A tryptophan on one of the target's helices is the landmark of this binding site, with greasy and charged side chains around it. The target is a ferritin-like domain-containing protein from Pseudomonas, and the binder is a 65-residue minibinder with two main helices. All structures and binding outcomes here come from computation, and none has been measured.

Target sequence: MPSVMSGRATPSELTQAGLIGQSPEQLDLQIEDGWRSRGEQAFEAMVRSDSRLFIAKLEEAVLSESICVQLYDMLLERAMHHDGYRAELVATFRQIRDEELAHVWTLIEALERVGVRARTALAEHPRNWGIAAQRVAQVLAQPHNSMSQCLHAMLIYELGEQAAWETLVTLMAASGDDTWLRRFQAVLQDEQRHANTIKALLSRELPDEGVAPSAT

Starting binder: MRRRRATPEEREELKRRIRRLEAEIADINYQLKENTSSERTFELLAEAFEKYGDLMEAQRELRRG

The predicted pose of the binder on its target:
């Protein structure tokens, strides 16, 4: 559940300089307006350039994390139905999916705090996932593909998510908001664990793909 | 732009709206957790994005009083 009432966040006007809203209260929208009125023109140009990049990365991330939840829906269908019920895979994919969904909520909150309606970021998304996500979805949708092929495609997607979150953490660290930095760092830790988890599952599946495991 | 402060009754209505939006978002999140249809997931996320934006606006309005 998103918590907009975690009112312990302390405003940091110049350090956060429009990149991240100070508190969850009303100031996020006013920072864009108030920022221009106060004579910090050189710093304003630098901070607004950073804000635009940060906002663009948030918009990319909310889209990619939303797609990630949907890709795990497809993995779950395979684990539940394709070669019988694969209980360990189902449990693992549900856990990761729940965490990816929590990341979406975090990104929605971040976007709204910087004055961007998160729904607008989805306006370009509905059925146009981009090439990388479409390739993963195509692999997951093909009945003849093995689980190891699906896991490999998903691992590549997770590594992309990890890279995106490394960038977001770097940008958030520059803002000086320690509370939000810790939130983003926690997401990055989740993404690192997701990639490692998928990699471990893939390793257990590889011998089934025509690499004859030698038990001797 | 707001021209005047909300009355006590208007503030109470806003608090009720906030609680309703929080309940709707919680229900959407529950449906998202129970769902495994990729297409339904997208529909629920679009609703979530809209409702969360409405919640943030209502909270900003309440704080302006």
């Amino acid at each position: 559940m998103p918590s907009v009432m975690s009112g312990r966040a302390t405003p940091s006007e110049l350090t956060q300089a429009g990149l991240i809203g100070q508190s969850p209260e009303q100031l996020d929208l006013q920072i864009e307006d108030g920022w221009r009125s106060r004579g910090e023109q050189a710093f304003e140009a630098m901070v607004r350039s950073d804000s635009r990049l940060f906002i663009a990365k948030l918009e990319e991330a909310v889209l990619s994390e939303s797609i990630c939840v949907q890709l795990y829906d497809m993995l779950l269908e395979r684990a539940m139905h394709h070669d019988g019920y694969r209980a360990e895979l189902v449990a693992t994919f549900r856990q990761i999916r729940d965490e990816e969904l929590a990341h979406v909520w975090t990104l929605i909150e971040a976007l709204e705090r910087v004055g961007v309606r998160a729904r607008t970021a989805l306006a370009e998304h509905p059925r146009n996932w981009g090439i990388a996500a479409q390739r993963v979805a195509q692999v997951l949708a093909q009945p003849h593909n093995s689980m190891s092929q699906c896991l490999h495609a998903m691992l590549i997607y997770e590594l992309g998510e990890q890279a995106a979150w490394e960038t977001l953490v770097t940008l958030m660290a520059a803002s000086g908001d320690d509370t939000w930095l810790r939130r983003f760092q926690a997401v990055l830790q989740d993404e690192q664990r997701h990639a490692n988890t998928i990699k471990a599952l893939l390793s257990r599946e590889l011998p089934d793909e025509g690499v004859a495991p030698s038990a001797t | 732009m707001r021209r005047r402060r909300a009355t006590p009754e208007e503030r109470e209505e806003l608090k009720r709206r906030i609680r309703r939006l929080e309940a709707e978002i919680a229900d959407i999140n529950y449906q998202l957790k129970e769902n495994t249809s990729s297409e339904r997931t997208f529909e629920l996320l679009a609703e979530a994005f809209e409702k969360y934006g409405d919640l943030m606006e209502a909270q900003r309005e309440l704080r302006r009083g």

Each step makes substitutions in the reference, the best binder so far, and is compared with it. The starting binder is the first reference.

Step 1. What does N29->R / Q59->M do? Binder N29 lies against the target tryptophan, W105, and hydrogen-bonds to it, while Q59, on the second helix, has no lasting partner.

Result: The variant is predicted to improve binding and becomes the reference. The pose shifts, R29 rests on W105 without the hydrogen bond, and M59 meets target I31. Binder R19 also reaches target L27, so added nonpolar contact may explain the gain.

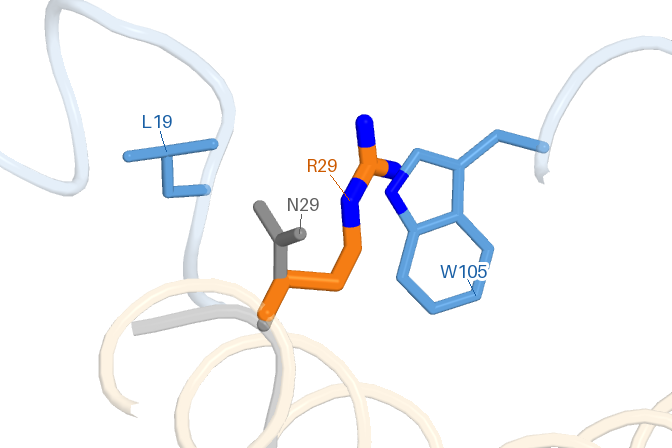
N29->R beside target L19 and W105, with the old binder laid onto the new pose, the old side chain gray, the new one orange and target residues blue. Only one of the repeated predictions is pictured each time, with dashes for its possible hydrogen bonds; the discussion ignores those that don't recur across predictions.

Step 2. How does R19->V / E50->N / D54->V fare? Binder R19 touches target L27 and forms a salt bridge with D28. Binder E50 hydrogen-bonds through backbone to target R117, and D54 pairs with that arginine's charge.

Result: This is expected to be a weaker binder. In a shifted pose, V19 only grazes target Q22, S23 and P24, and N50 and V54 find no partner. Losing charge pairs on both helices is a plausible cause.

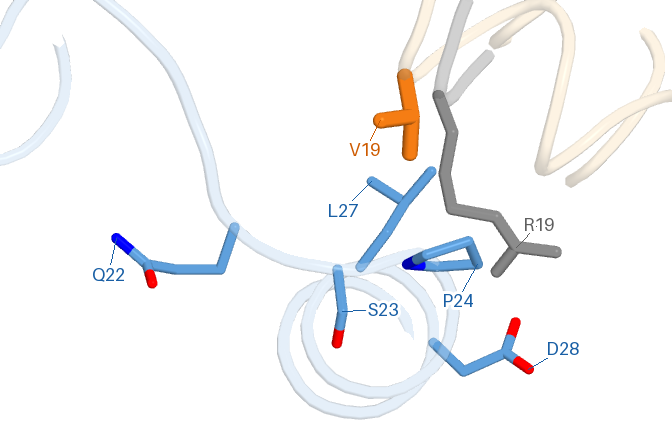
R19->V with target Q22, S23, P24, L27 and D28.

Step 3. What follows from R19->G / R60->V / R63->Q? Binder R19 holds target L27 and D28. R60 and R63 both lean on target W35, and R60 hydrogen-bonds to the backbone of target E112.

Result: The variant underperforms badly in silico, with no reliable placement on the target. Removing these arginines probably costs their contacts, and glycine may also loosen the first helix.

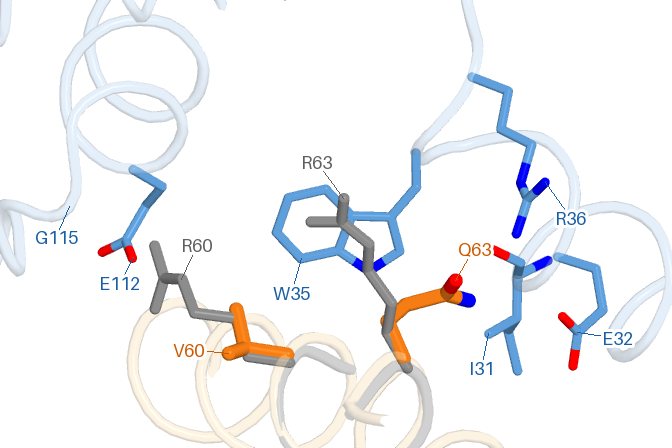
R63->Q and R60->V laid onto the earlier pose, with target I31, E32, W35, R36, E112 and G115.

Step 4. What about E22->F / E57->D? Binder E22 just brushes target L27, and E57 forms a salt bridge with target R117.

Result: Predicted binding is essentially unchanged, and the reference stays. F22 settles among target I20, L27, Q30 and I31, and D57 keeps the bridge. Polar links to target E32 and Q70 disappear elsewhere, perhaps offsetting the new packing.

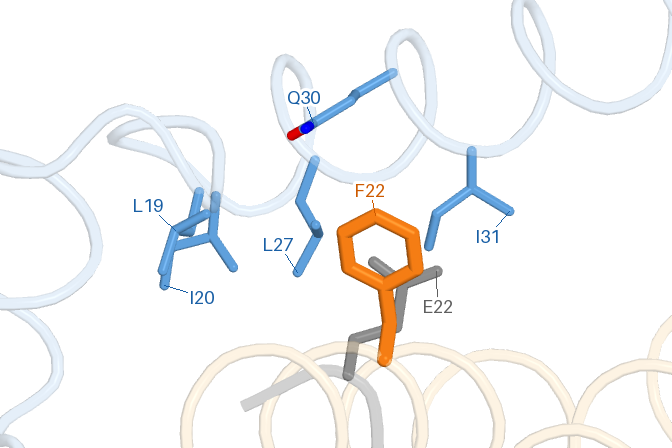
E22->F with target L19, I20, L27, Q30 and I31.

Step 5. Where does I18->V / F49->W / R63->H lead? Binder I18 touches target I31, and R63 touches target W35. F49 sits among target V62, V104, I108, A118, R119 and L122.

Result: The set is predicted to impair binding severely. V18 meets target L27, H63 meets I31, and W49 loses V104 and R119. The larger ring may force the accompanying shift in pose, which breaks the bridge to target D28 and brings binder R60 near the like charge of target R117.

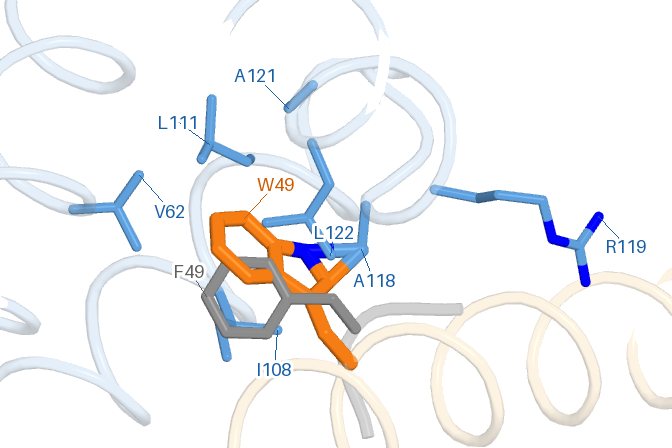
F49->W with target V62, I108, L111, A118, R119, A121 and L122.

Step 6. What happens with R29->E / N35->Q / E50->Q? Binder R29 rests on target W105. N35, in the connecting loop, and E50 make backbone hydrogen bonds with target R97 and R117, respectively.

Result: A much weaker binder is expected. E29 still touches W105 and Q35 keeps its bond, but Q50 only skims target R117 and R119, and the pose shifts. A carboxylate probably suits the tryptophan ring less well than arginine does, and neutral Q50 offers less to the target's arginines.

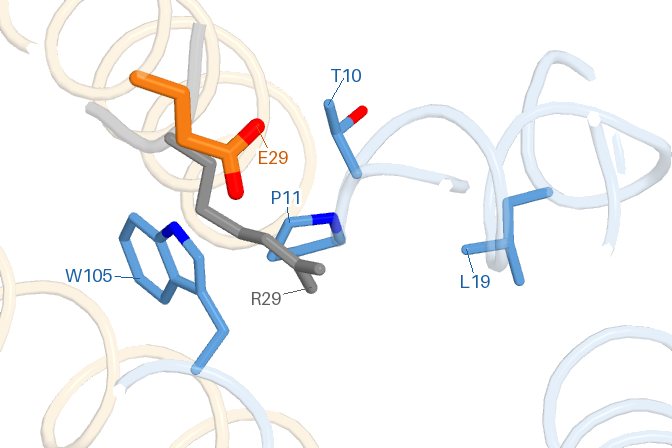
R29->E with target T10, P11, L19 and W105.

Step 7. How does F49->A / Y52->F / L55->F compare? Binder F49 occupies the largely nonpolar patch around target V104, I108 and L122. Y52 touches target I108, and L55 has no regular contact.

Result: The variant outperforms the reference in silico and replaces it. A49 touches only target R119, but F52 spreads over target L19, I108, E109 and E112, and F55 also reaches L19. Shrinking position 49 may let the helix settle into its shifted pose, though no substitution can be credited alone.

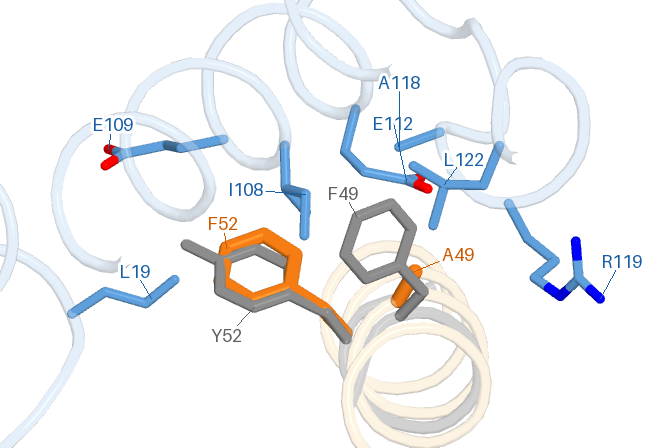
F49->A and Y52->F with target L19, I108, E109, E112, A118, R119 and L122.

Step 8. What is the effect of L45->K / F52->I / E57->Y? Binder L45 lies against target S66, F52 covers target L19, I108, E109 and E112, and E57 pairs with target R117.

Result: Predicted binding is greatly impaired, and no dependable complex emerges. Likely costs include a charge placed in the interface, the loss of a broad ring and a missing salt bridge.

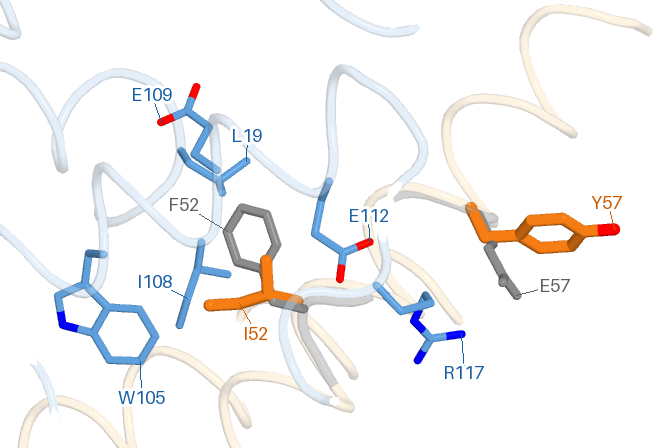
F52->I and E57->Y laid onto the earlier pose, with target L19, W105, I108, E109, E112 and R117.

Step 9. What comes of I18->M / F42->G? Binder I18 has no steady partner in this reference, while F42 lies along the target loop from A123 to P126.

Result: This variant heavily underperforms in silico. The binder adopts a different pose, with M18 still unengaged and G42 faintly touching target Q134. Glycine offers the loop no side chain and may destabilize the second helix.

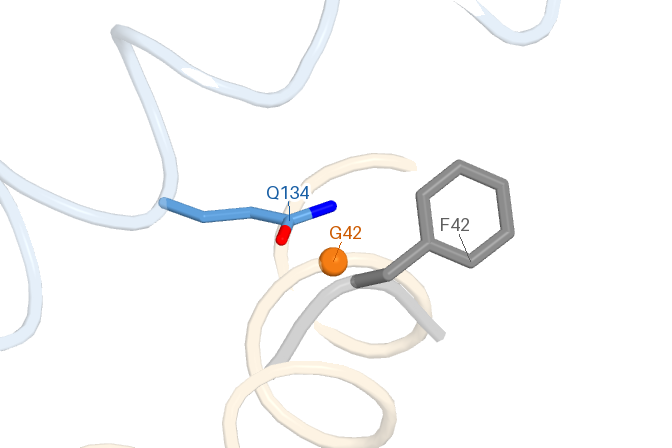
F42->G with target Q134, the old binder laid onto the new pose.

Step 10. What does E34->D / F55->V change? Binder E34, in the loop, makes no lasting contact, and F55 touches target L19.

Result: It is expected to be a far weaker binder. Neither new residue engages the target. Valine probably falls short of L19 and suits a helix less well, but the contacts alone hardly explain so large a drop.

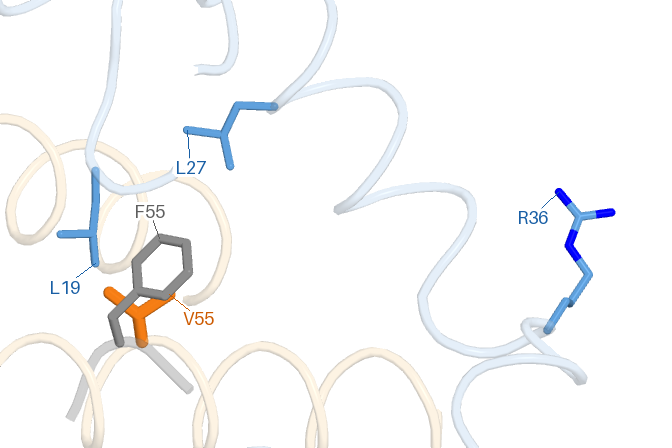
F55->V with target L19, L27 and R36.

Step 11. How does the binder respond to F42->N / L45->Y / F52->I? Along its second helix, F42 meets the target's A123 to P126 loop, L45 meets target S66, and F52 meets target L19, I108, E109 and E112.

Result: The substitutions are predicted to impair binding sharply, leaving the binder's position uncertain. As in step 8, L45 and F52 are replaced together, so either or both may be important.

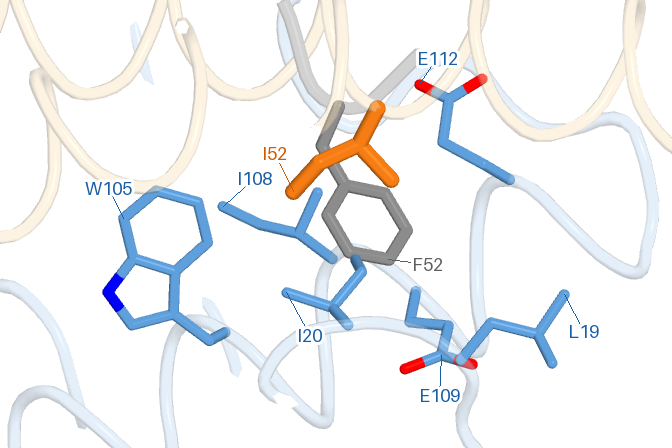
F52->I with target L19, I20, W105, I108, E109 and E112.

Step 12. What about R29->I / E39->W / R60->Q? Binder R29 touches target I20 and W105, E39 touches target P126, and R60 hydrogen-bonds to the backbone of target E112 and R113.

Result: In silico, the variant underperforms by a wide margin. I29 lies against target L19 and W105, but W39 and Q60 make no steady contact. Glutamine may be too short to reach the backbone that arginine held.

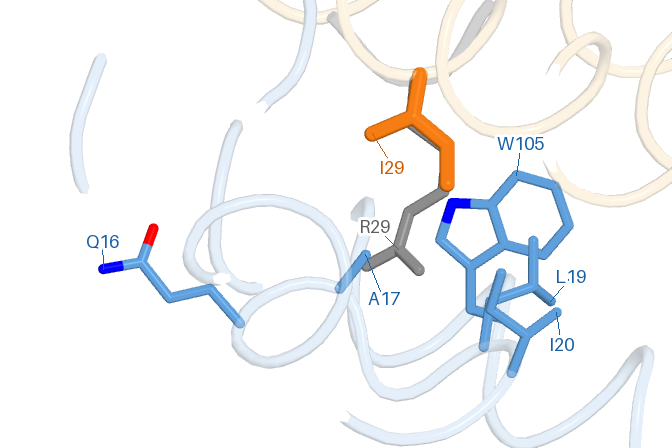
R29->I with target Q16, A17, L19, I20 and W105.

Step 13. What does F42->N / F52->Y do? Binder F42 rests on the target's A123 to P126 loop, and F52 on target L19, I108, E109 and E112.

Result: The two designs perform about equally in silico, so the reference stands. N42 hydrogen-bonds to the backbone of target E124, apparently compensating for the ring. Y52 keeps its partners except L19. This suggests that F42->N is not the main problem in step 11.

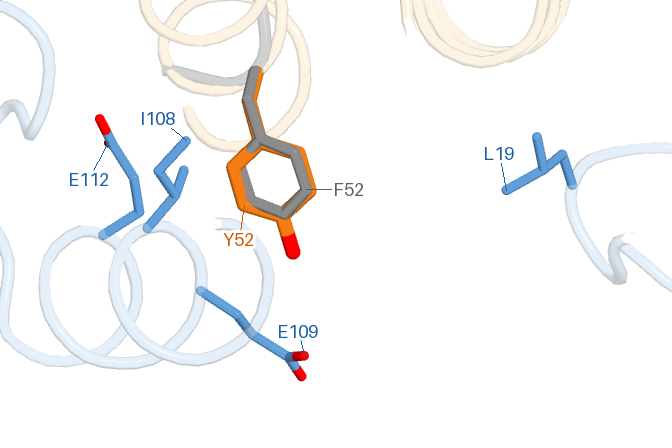
F52->Y with target L19, I108, E109 and E112.

Step 14. Where does L32->F / E34->D / F55->W take the design? Binder L32 fits against target L101 and W105 and makes a backbone hydrogen bond with R97. Binder E34 is unengaged, and F55 touches target L19.

Result: A far weaker binder is expected, with no trustworthy pose. The larger side chains may crowd the interface. E34->D also appears in step 10, so an effect on the binder's loop cannot be excluded.

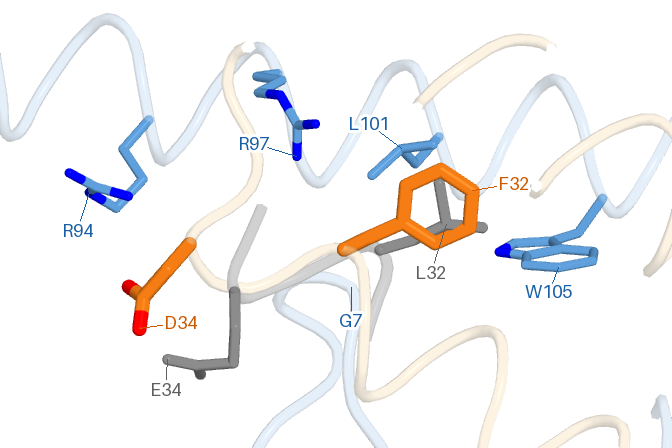
L32->F and E34->D with target G7, R94, R97, L101 and W105.

Step 15. How does E22->F / N35->P / R63->D fare? Binder E22 touches target L27, N35 makes a backbone hydrogen bond with target R97, and R63 has no regular partner in this reference.

Result: The combination is predicted to improve binding and becomes the reference. F22 meets target Q22, S23 and L27, P35 nestles against L76, R94 and R97, and D63 grazes W35 and R36. Binder E34 gains a salt bridge with target R94, perhaps because proline stiffens the loop. E22->F is part of the neutral step 4, so any benefit from it may depend on context.

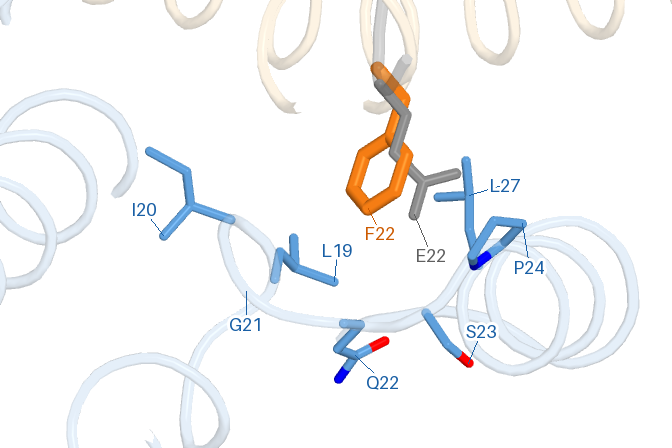
E22->F with target L19, I20, G21, Q22, S23, P24 and L27.

The step 15 design is the best overall and is expected to be a much stronger binder than the start, with a confidently modelled interface. It carries E22->F / N29->R / N35->P / F49->A / Y52->F / L55->F / Q59->M / R63->D.

Final binder: MRRRRATPEEREELKRRIRRLFAEIADIRYQLKEPTSSERTFELLAEAAEKFGDFMEAMRELDRG

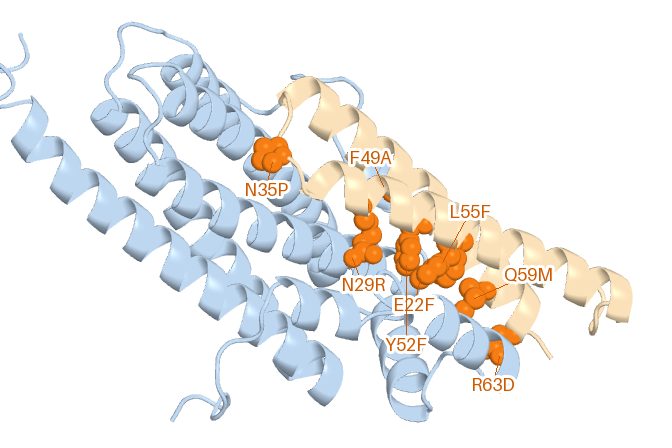
The final complex, with the target pale blue, the binder pale orange and side chains that differ from the start as orange spheres.

The predictions favor a binder that surrounds target W105 with R29, L32, L45 and a small A48. They favor an aromatic ring, phenylalanine or tyrosine, at binder position 52 over target I108, and alanine at 49 alongside F52 and F55. Binder F22, F55 and M59 supply nonpolar cover around target L27, and P35 suits the loop facing target R94 and R97. Position 42 accepts phenylalanine or a hydrogen-bonding asparagine.

The favored polar anchors are binder R19 for target D28, E34 for target R94, E50 and D54 for target R117, and R60 for the backbone of target E112 and R113. The predictions argue against removing these anchors, and against glycine in the helices, greater bulk at 32 or 49, lysine or tyrosine at 45, isoleucine at 52, and valine or tryptophan at 55. Because every step combines substitutions, these preferences for single positions remain inferences.